# Side-chain edits in a minibinder against a Prevotella DUF4248 protein

The target was a DUF4248 domain-containing protein from an unclassified Prevotella.

Target sequence: MIEERRYSKRELARLYWPETQNIKSALKNLRQDIKGCPELVEALSHTHWNINRHSYSAEQVRLIVKFLCEP

Starting binder sequence: NSDEEAIEIVKEILSILWEILRILEGKEESLSPEDKIIKKELKSVRASARELLRDLRQGKAKGVSLEELRAAKETYEALYEIFKAQQ

Predicted complex (target, then binder):
Amino acid sequence: MIEERRYSKRELARLYWPETQNIKSALKNLRQDIKGCPELVEALSHTHWNINRHSYSAEQVRLIVKFLCEP
Amino acid sequence: NSDEEAIEIVKEILSILWEILRILEGKEESLSPEDKIIKKELKSVRASARELLRDLRQGKAKGVSLEELRAAKETYEALYEIFKAQQ
């Protein structure tokens, strides 16, 4: 279960794509899932999207789970 | 439109798979050989369903049958009830 907290992009990619062993591929998959959902991209654009390039804030994680479902 | 309905059904399937896999992972050390096979298969289905969800949202999915998706959802709902009853 995803907690309401900051997650690193690596952590979240591992949670969403646990069978993808290469971390760069898992990160790519997560980015493609997000980019493939315009409503999620729009929602994230209203947050501080790029303040920390290596992690998502709790609010961003909540939005990701809303649109991509629980990992 | 039919892609929007397909997206919602796939999201429901992912939610059901999450519930089943949560139960099976809680039992990891005591899973029967048959349930270990089911767990492995469900992980593969989960990955396929995420790929389908992405393809649907990008308009890249072809030949998607709502009836097949609804049947799959019913299958996983039934499977969930079986594992839930064993808790």

All structures and binding effects described here were predicted by computation, and none is an experimental result.

## Binder helix 2 at target Tyr16 and Trp17

The first mutant, Arg50Lys, was a far poorer predicted binder than the starting design. In the binder's second helix, Arg50 had hydrogen-bonded to the backbone of target Tyr16 and lain against Tyr16, Trp17 and Pro71. With lysine, no reliable complex was modelled. Lysine keeps the positive charge, so the site probably depended on arginine's flat guanidinium group, which can both stack against rings and donate hydrogen bonds.

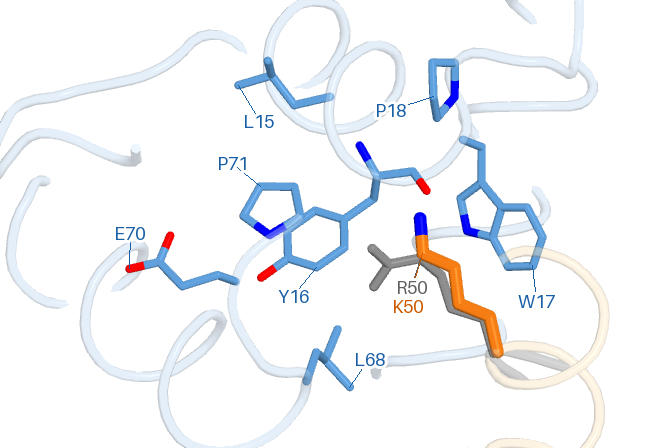
Arg50Lys laid onto the earlier pose near target Tyr16, Trp17 and Pro71, with the old side chain gray, the new one orange and target residues blue. Here and below, any dashes link polar atoms that lie close in one sampled model; a bond that most other predictions lack is treated as absent in the text.

Arg50Pro was strongly disfavored by the calculation, and its position on the target was uncertain. Proline has neither the reach nor the hydrogen-bond donors that arginine had offered target Tyr16, and it may also have distorted the helix.

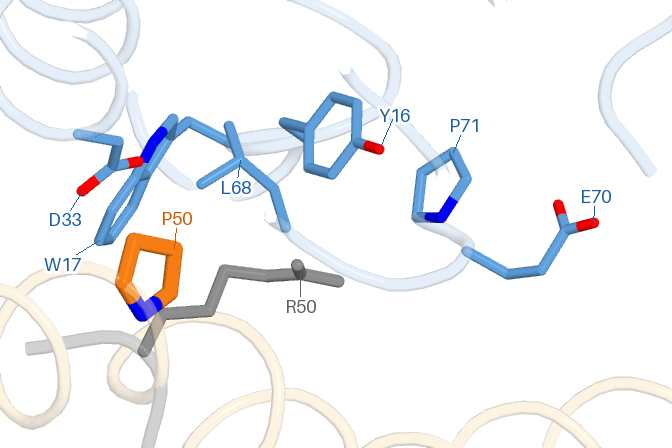
Arg50Pro laid onto the earlier pose, with target Tyr16, Trp17 and Pro71.

## The face around target Cys69 and Phe67

Leu14Phe gave a much poorer predicted binder. Leu14, in the binder's first helix, had rested against Cys69 in the target's terminal loop, whereas the mutant could not be placed with confidence. Both side chains are hydrophobic, which suggested a problem of shape: the larger, rigid ring may not have fitted.

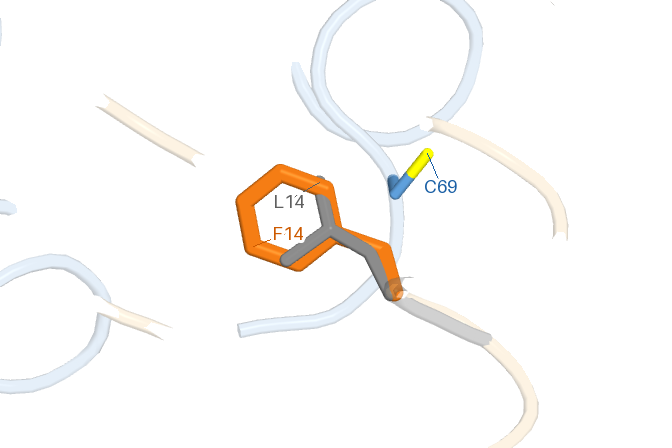
Leu14Phe laid onto the earlier pose beside target Cys69.

A mutant combining Leu14Phe with Arg57Asn was also heavily disfavored by the calculation, and no dependable arrangement emerged. Arg57, in helix 2, had lain against target Cys37 and hydrogen-bonded to the backbone of Phe67. Asparagine is probably too short to do the same, but Leu14Phe alone had already been enough to unsettle the complex.

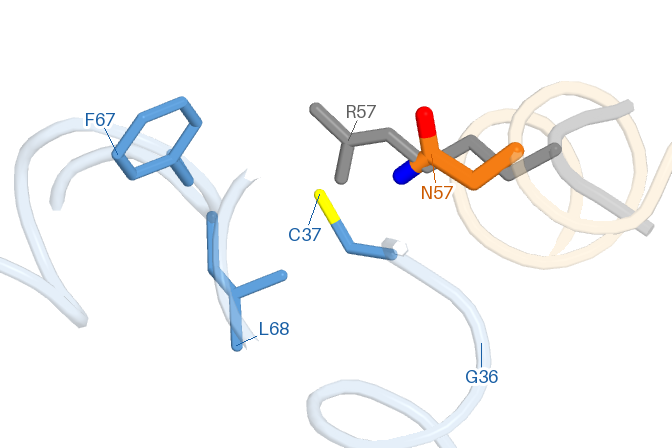
Arg57Asn with target Gly36, Cys37, Phe67 and Leu68.

Pairing Leu14Phe with Arg57Lys likewise produced a far poorer predicted binder with no settled pose. Lysine retains the charge and much of the length with which Arg57 had reached target Phe67. Because Phe14 was again present, the value of arginine at position 57 remained unknown.

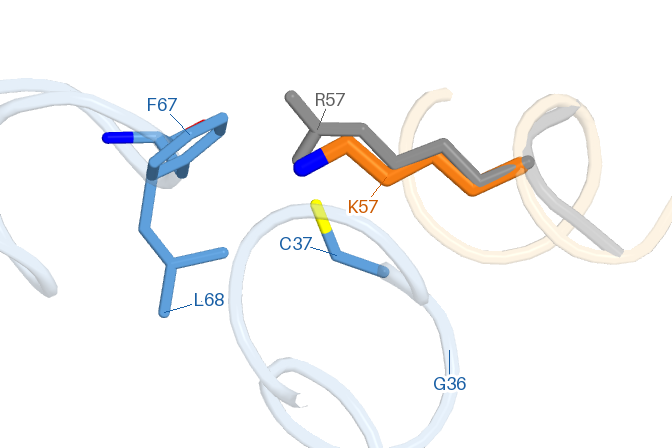
Arg57Lys laid onto the earlier pose, with target Gly36, Cys37, Phe67 and Leu68.

## The margins near target Trp17 and Glu70

The calculation strongly disfavored Ala47Val. Binder Ala47, in helix 2, had only grazed target Trp17, yet the mutant had no trustworthy placement. So light a contact did not explain the result. One possibility is that valine, which branches close to the backbone, sat badly in the helix a turn away from Arg50.

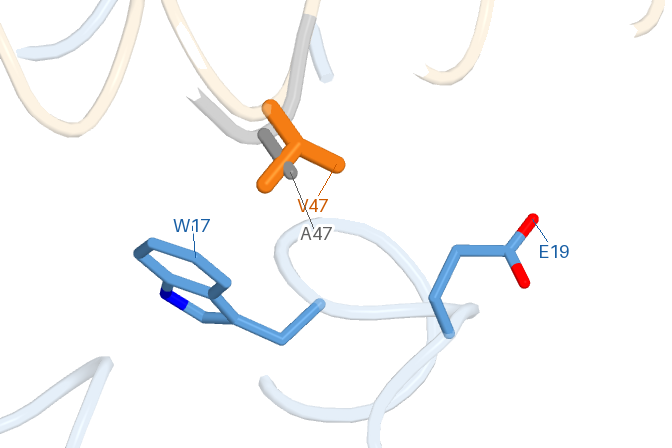
Ala47Val beside target Trp17 and Glu19.

Ser15Asn was a better predicted binder and became the current lead. Ser15, in helix 1, had made no lasting contact with the target, while the longer asparagine brushed Cys69 and Glu70. In this design, binder Arg50 also hydrogen-bonded to the backbone of target Leu68 and Glu70, in addition to Tyr16. The polar amide may have helped seat the terminal loop, although its own contacts were faint.

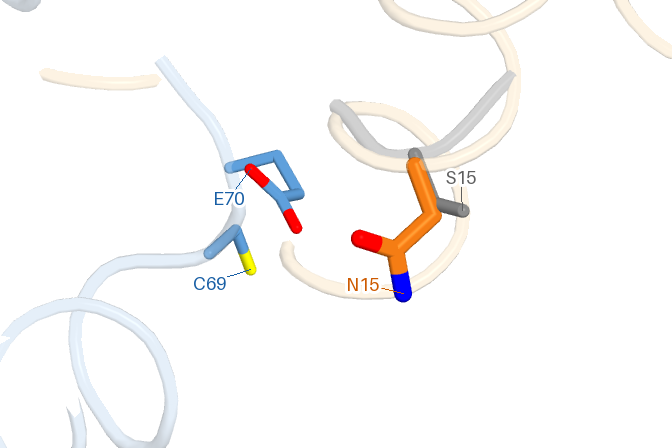
Ser15Asn beside target Cys69 and Glu70.

## Charged positions on helices 1 and 2

Arg50Glu, made in the current lead, was a far poorer predicted binder and yielded no credible complex. Arginine had been bonding to the backbone of target Tyr16, Leu68 and Glu70. Glutamate cannot donate hydrogen bonds to carbonyl oxygens, and its negative charge was probably unwelcome near Glu70.

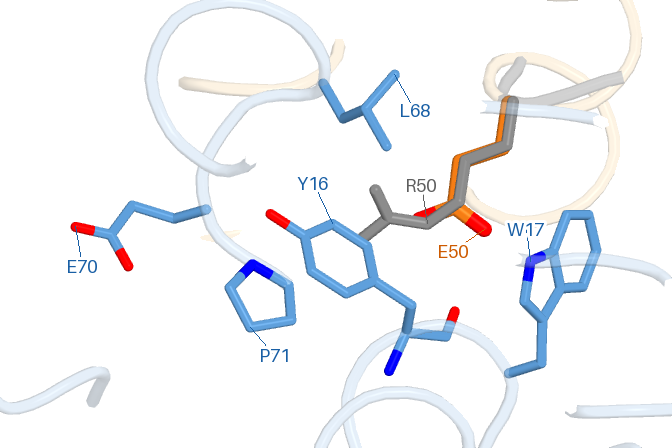
Arg50Glu laid onto the earlier pose, with target Tyr16, Trp17, Leu68, Glu70 and Pro71.

Glu4Lys was neither favored nor disfavored by the calculation, and the current lead was kept. Near the start of binder helix 1, neither side chain made steady contact with the target, which probably explains why reversing the charge mattered so little.

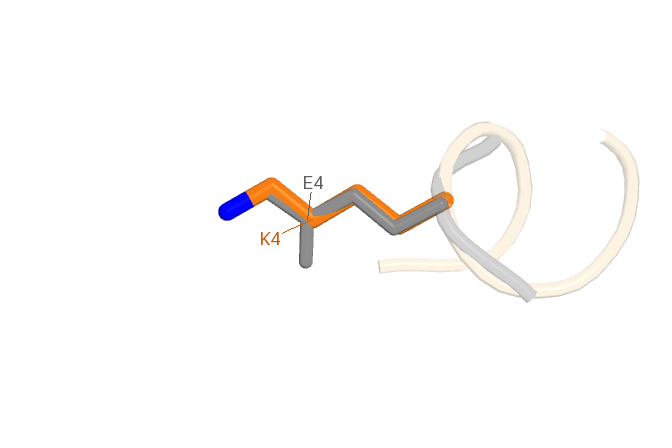
Glu4Lys, with no target residue close enough to be drawn.

The mutant carrying Arg50Tyr and Glu51Met was sharply disfavored by the calculation. Both binder residues had leaned on target Trp17, and after the edits the pose was unresolved. Tyrosine offers a flat surface but cannot reproduce arginine's spread of backbone hydrogen bonds. The earlier edits at position 50 made it the likelier cause, though the effect of methionine was not separated.

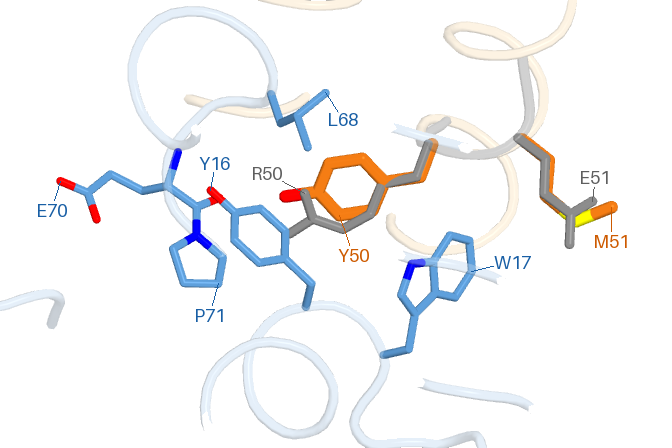
Arg50Tyr and Glu51Met laid onto the earlier pose, with target Tyr16, Trp17 and Pro71.

## Binder helix 1 at the target's chain ends

Trp18Tyr gave a better predicted binder, which replaced the current lead and retained Asn15. Binder Trp18 had lain against target Met1 and Glu70, and its initial hydrogen bond to the Pro71 backbone had already been absent in the Ser15Asn design. Tyrosine kept only the contact with Glu70. The contacts therefore did not explain the gain, although a smaller aromatic ring may have been easier to accommodate.

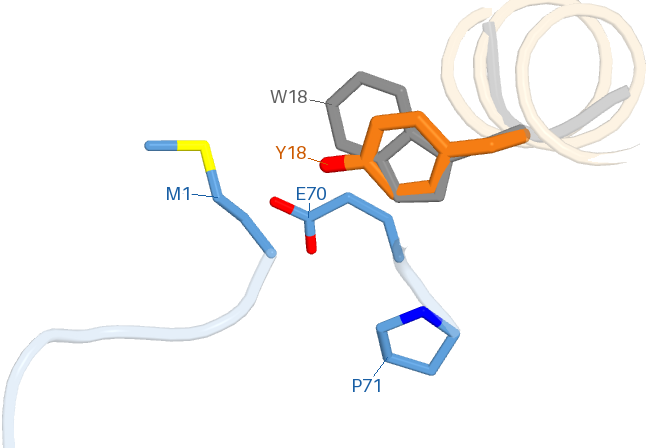
Trp18Tyr with target Met1, Glu70 and Pro71.

## Around target Asp33, Trp17 and Met1

Together, Lys11Arg and Arg54Glu made a much poorer predicted binder that could not be positioned reliably. Binder Lys11 had rested on target Cys69. Arg54 had formed a salt bridge with target Asp33, hydrogen-bonded to Gln32 and the Asn29 backbone, and lain along Gln32 and Asp33. Glutamate would set one negative charge against another, a plausible cause, but neither edit was tested alone.

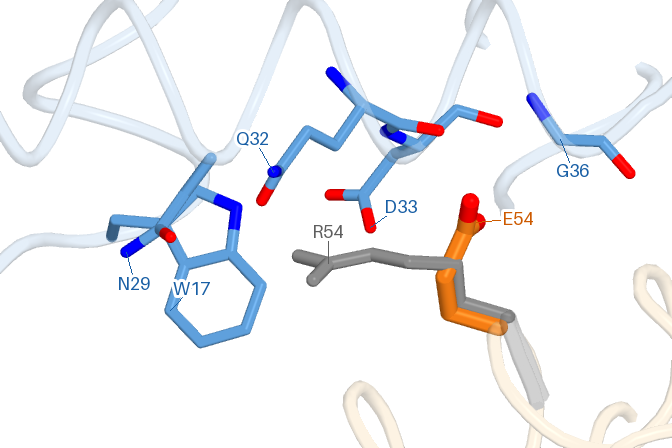
Arg54Glu laid onto the earlier pose, with target Asn29, Gln32 and Asp33.

Glu51Ile was about as good a predicted binder as the current lead and was not carried forward. Like the glutamate, isoleucine lay against target Trp17. This helix 2 position seemed to contribute mainly a carbon surface for the indole ring, with little need for a charge.

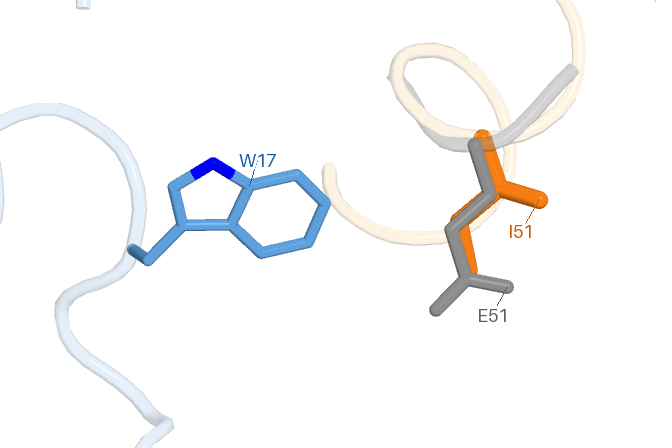
Glu51Ile beside target Trp17.

The calculation favored the mutant with Tyr18Phe and Lys39Leu, and it became the current lead. Phenylalanine kept the contact with target Glu70 and regained the one with Met1, whose nonpolar side chain may suit a ring without a hydroxyl. Position 39, in binder helix 2, had no persistent target contact as either lysine or leucine. It could still have influenced the binder's fold, so the gain could not be assigned to either edit.

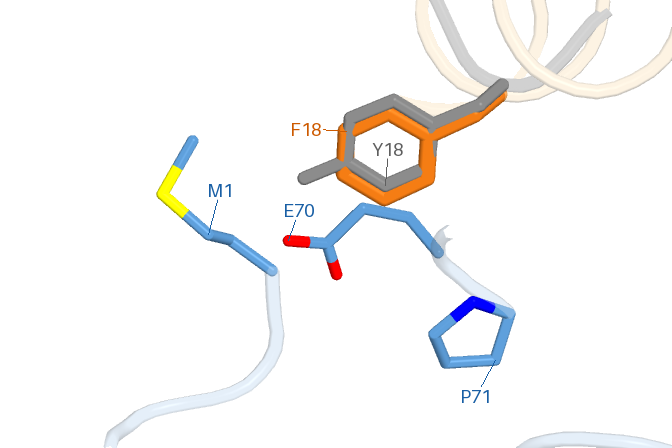
Tyr18Phe with target Met1, Glu70 and Pro71.

## Binder helix 3 and the flank of target Trp17

Lys73Arg left predicted binding essentially unchanged and was not retained. The edit preserved the charge at a position in binder helix 3 where neither residue consistently touched the target.

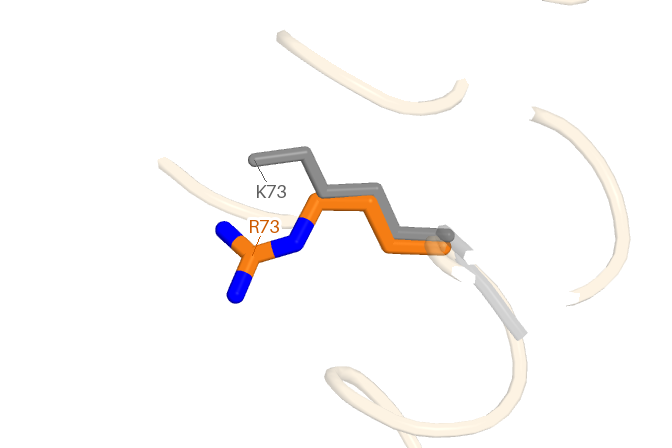
Lys73Arg, with no target residue near enough to be shown.

Ala47Glu combined with Glu51Ile was rated about level with the current lead, which stayed in place. Glu47 made fuller contact with target Trp17 than alanine had, and Ile51 again lay against that ring, but no predicted gain followed. Position 47 could evidently hold a longer side chain in this setting, so the earlier valine result more likely reflected branching than size.

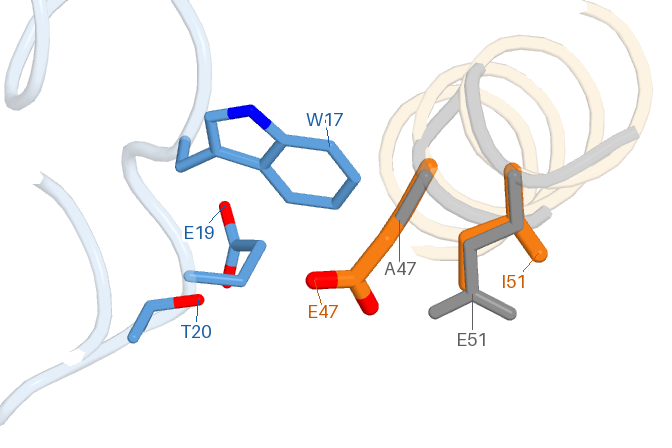
Ala47Glu and Glu51Ile with target Trp17, Glu19 and Thr20.

## Contacts at target Gly36 and Met1

Gln58Asp was a far poorer predicted binder. In helix 2, Gln58 had sat against target Gly36, which the shorter aspartate scarcely reached. Further away, binder Arg50 lost its hydrogen bond to the Tyr16 backbone and its contact with Pro71, and Arg54 lost its bond to the Asn29 backbone. Glycine leaves the target's main chain exposed, and a short, charged side chain may have covered it poorly enough to shift the whole helix.

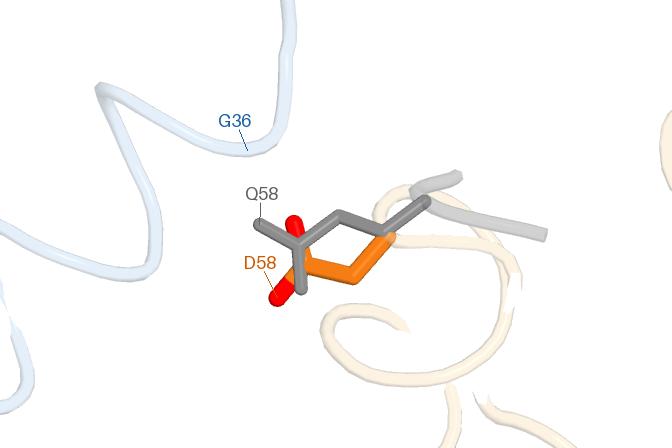
Gln58Asp beside target Gly36.

Phe18Leu was strongly disfavored by the calculation. Leucine still met target Glu70 but no longer reached Met1, and binder Arg50 again lost its bond to the Tyr16 backbone and its contact with Pro71. Tyrosine had also lacked the Met1 contact, so that loss alone was an unlikely explanation. More probably, an aromatic ring at position 18 helped hold the target's terminal loop in place around Arg50.

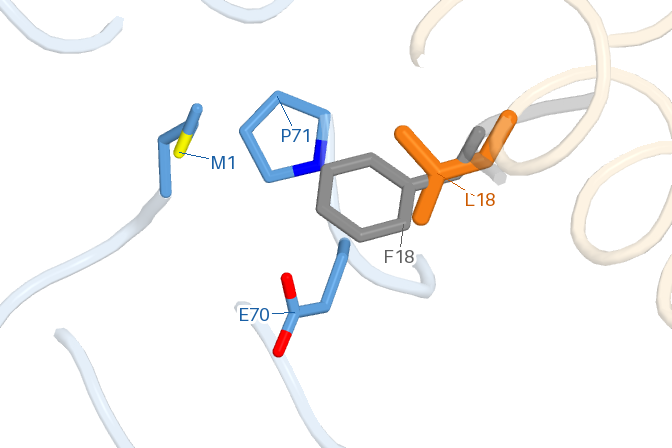
Phe18Leu with target Met1, Glu70 and Pro71.

## The final design and the target's preferences

The best design overall carried Ser15Asn, Trp18Phe (reached by way of tyrosine) and Lys39Leu. It was a far better predicted binder than the starting design, and its interface was modelled with confidence.

Final binder sequence: NSDEEAIEIVKEILNILFEILRILEGKEESLSPEDKIILKELKSVRASARELLRDLRQGKAKGVSLEELRAAKETYEALYEIFKAQQ

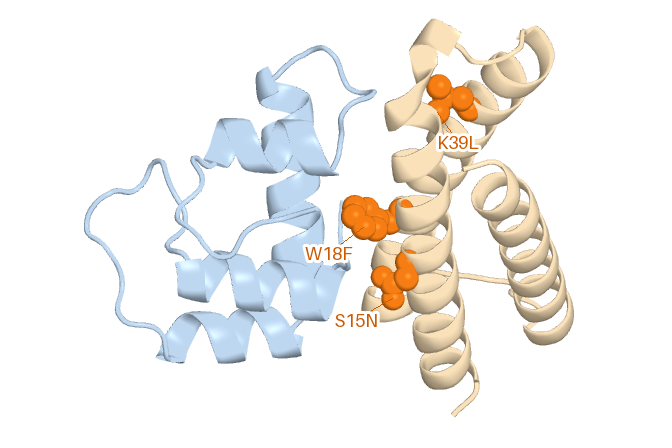
The final complex, with the target pale blue, the binder pale orange and the side chains that differ from the start as orange spheres.

The predictions favored an interface centered on binder Arg50, which bonded to the backbone of target Tyr16, Leu68 and Glu70 and lay against Tyr16, Trp17 and Pro71. No replacement tried there was tolerated, not even lysine. Along the same helix, they favored neutral glutamine over aspartate at position 58, opposite target Gly36. Arg54 at target Asp33 and Arg57 at the Phe67 backbone made well-matched polar contacts that appeared worth keeping, although neither was edited alone.

On helix 1, the predictions favored leucine over phenylalanine at position 14, against target Cys69, and asparagine over serine at position 15. At position 18 they favored an aromatic ring beside target Glu70, with a single ring preferred to tryptophan and leucine best avoided. Binder Lys11 and Lys43 also rested on target Cys69 and Glu19, respectively, but their individual importance was not established.

There was more freedom beside target Trp17, where binder position 51 accepted glutamate or isoleucine and position 47 accepted alanine or, together with Ile51, glutamate, though not valine. The edits at positions 4 and 73, away from the target, made little predicted difference. Overall, the predictions favored edits that left Arg50's backbone hydrogen bonds intact, and argued against placing acidic side chains at positions 50 and 58, and probably 54.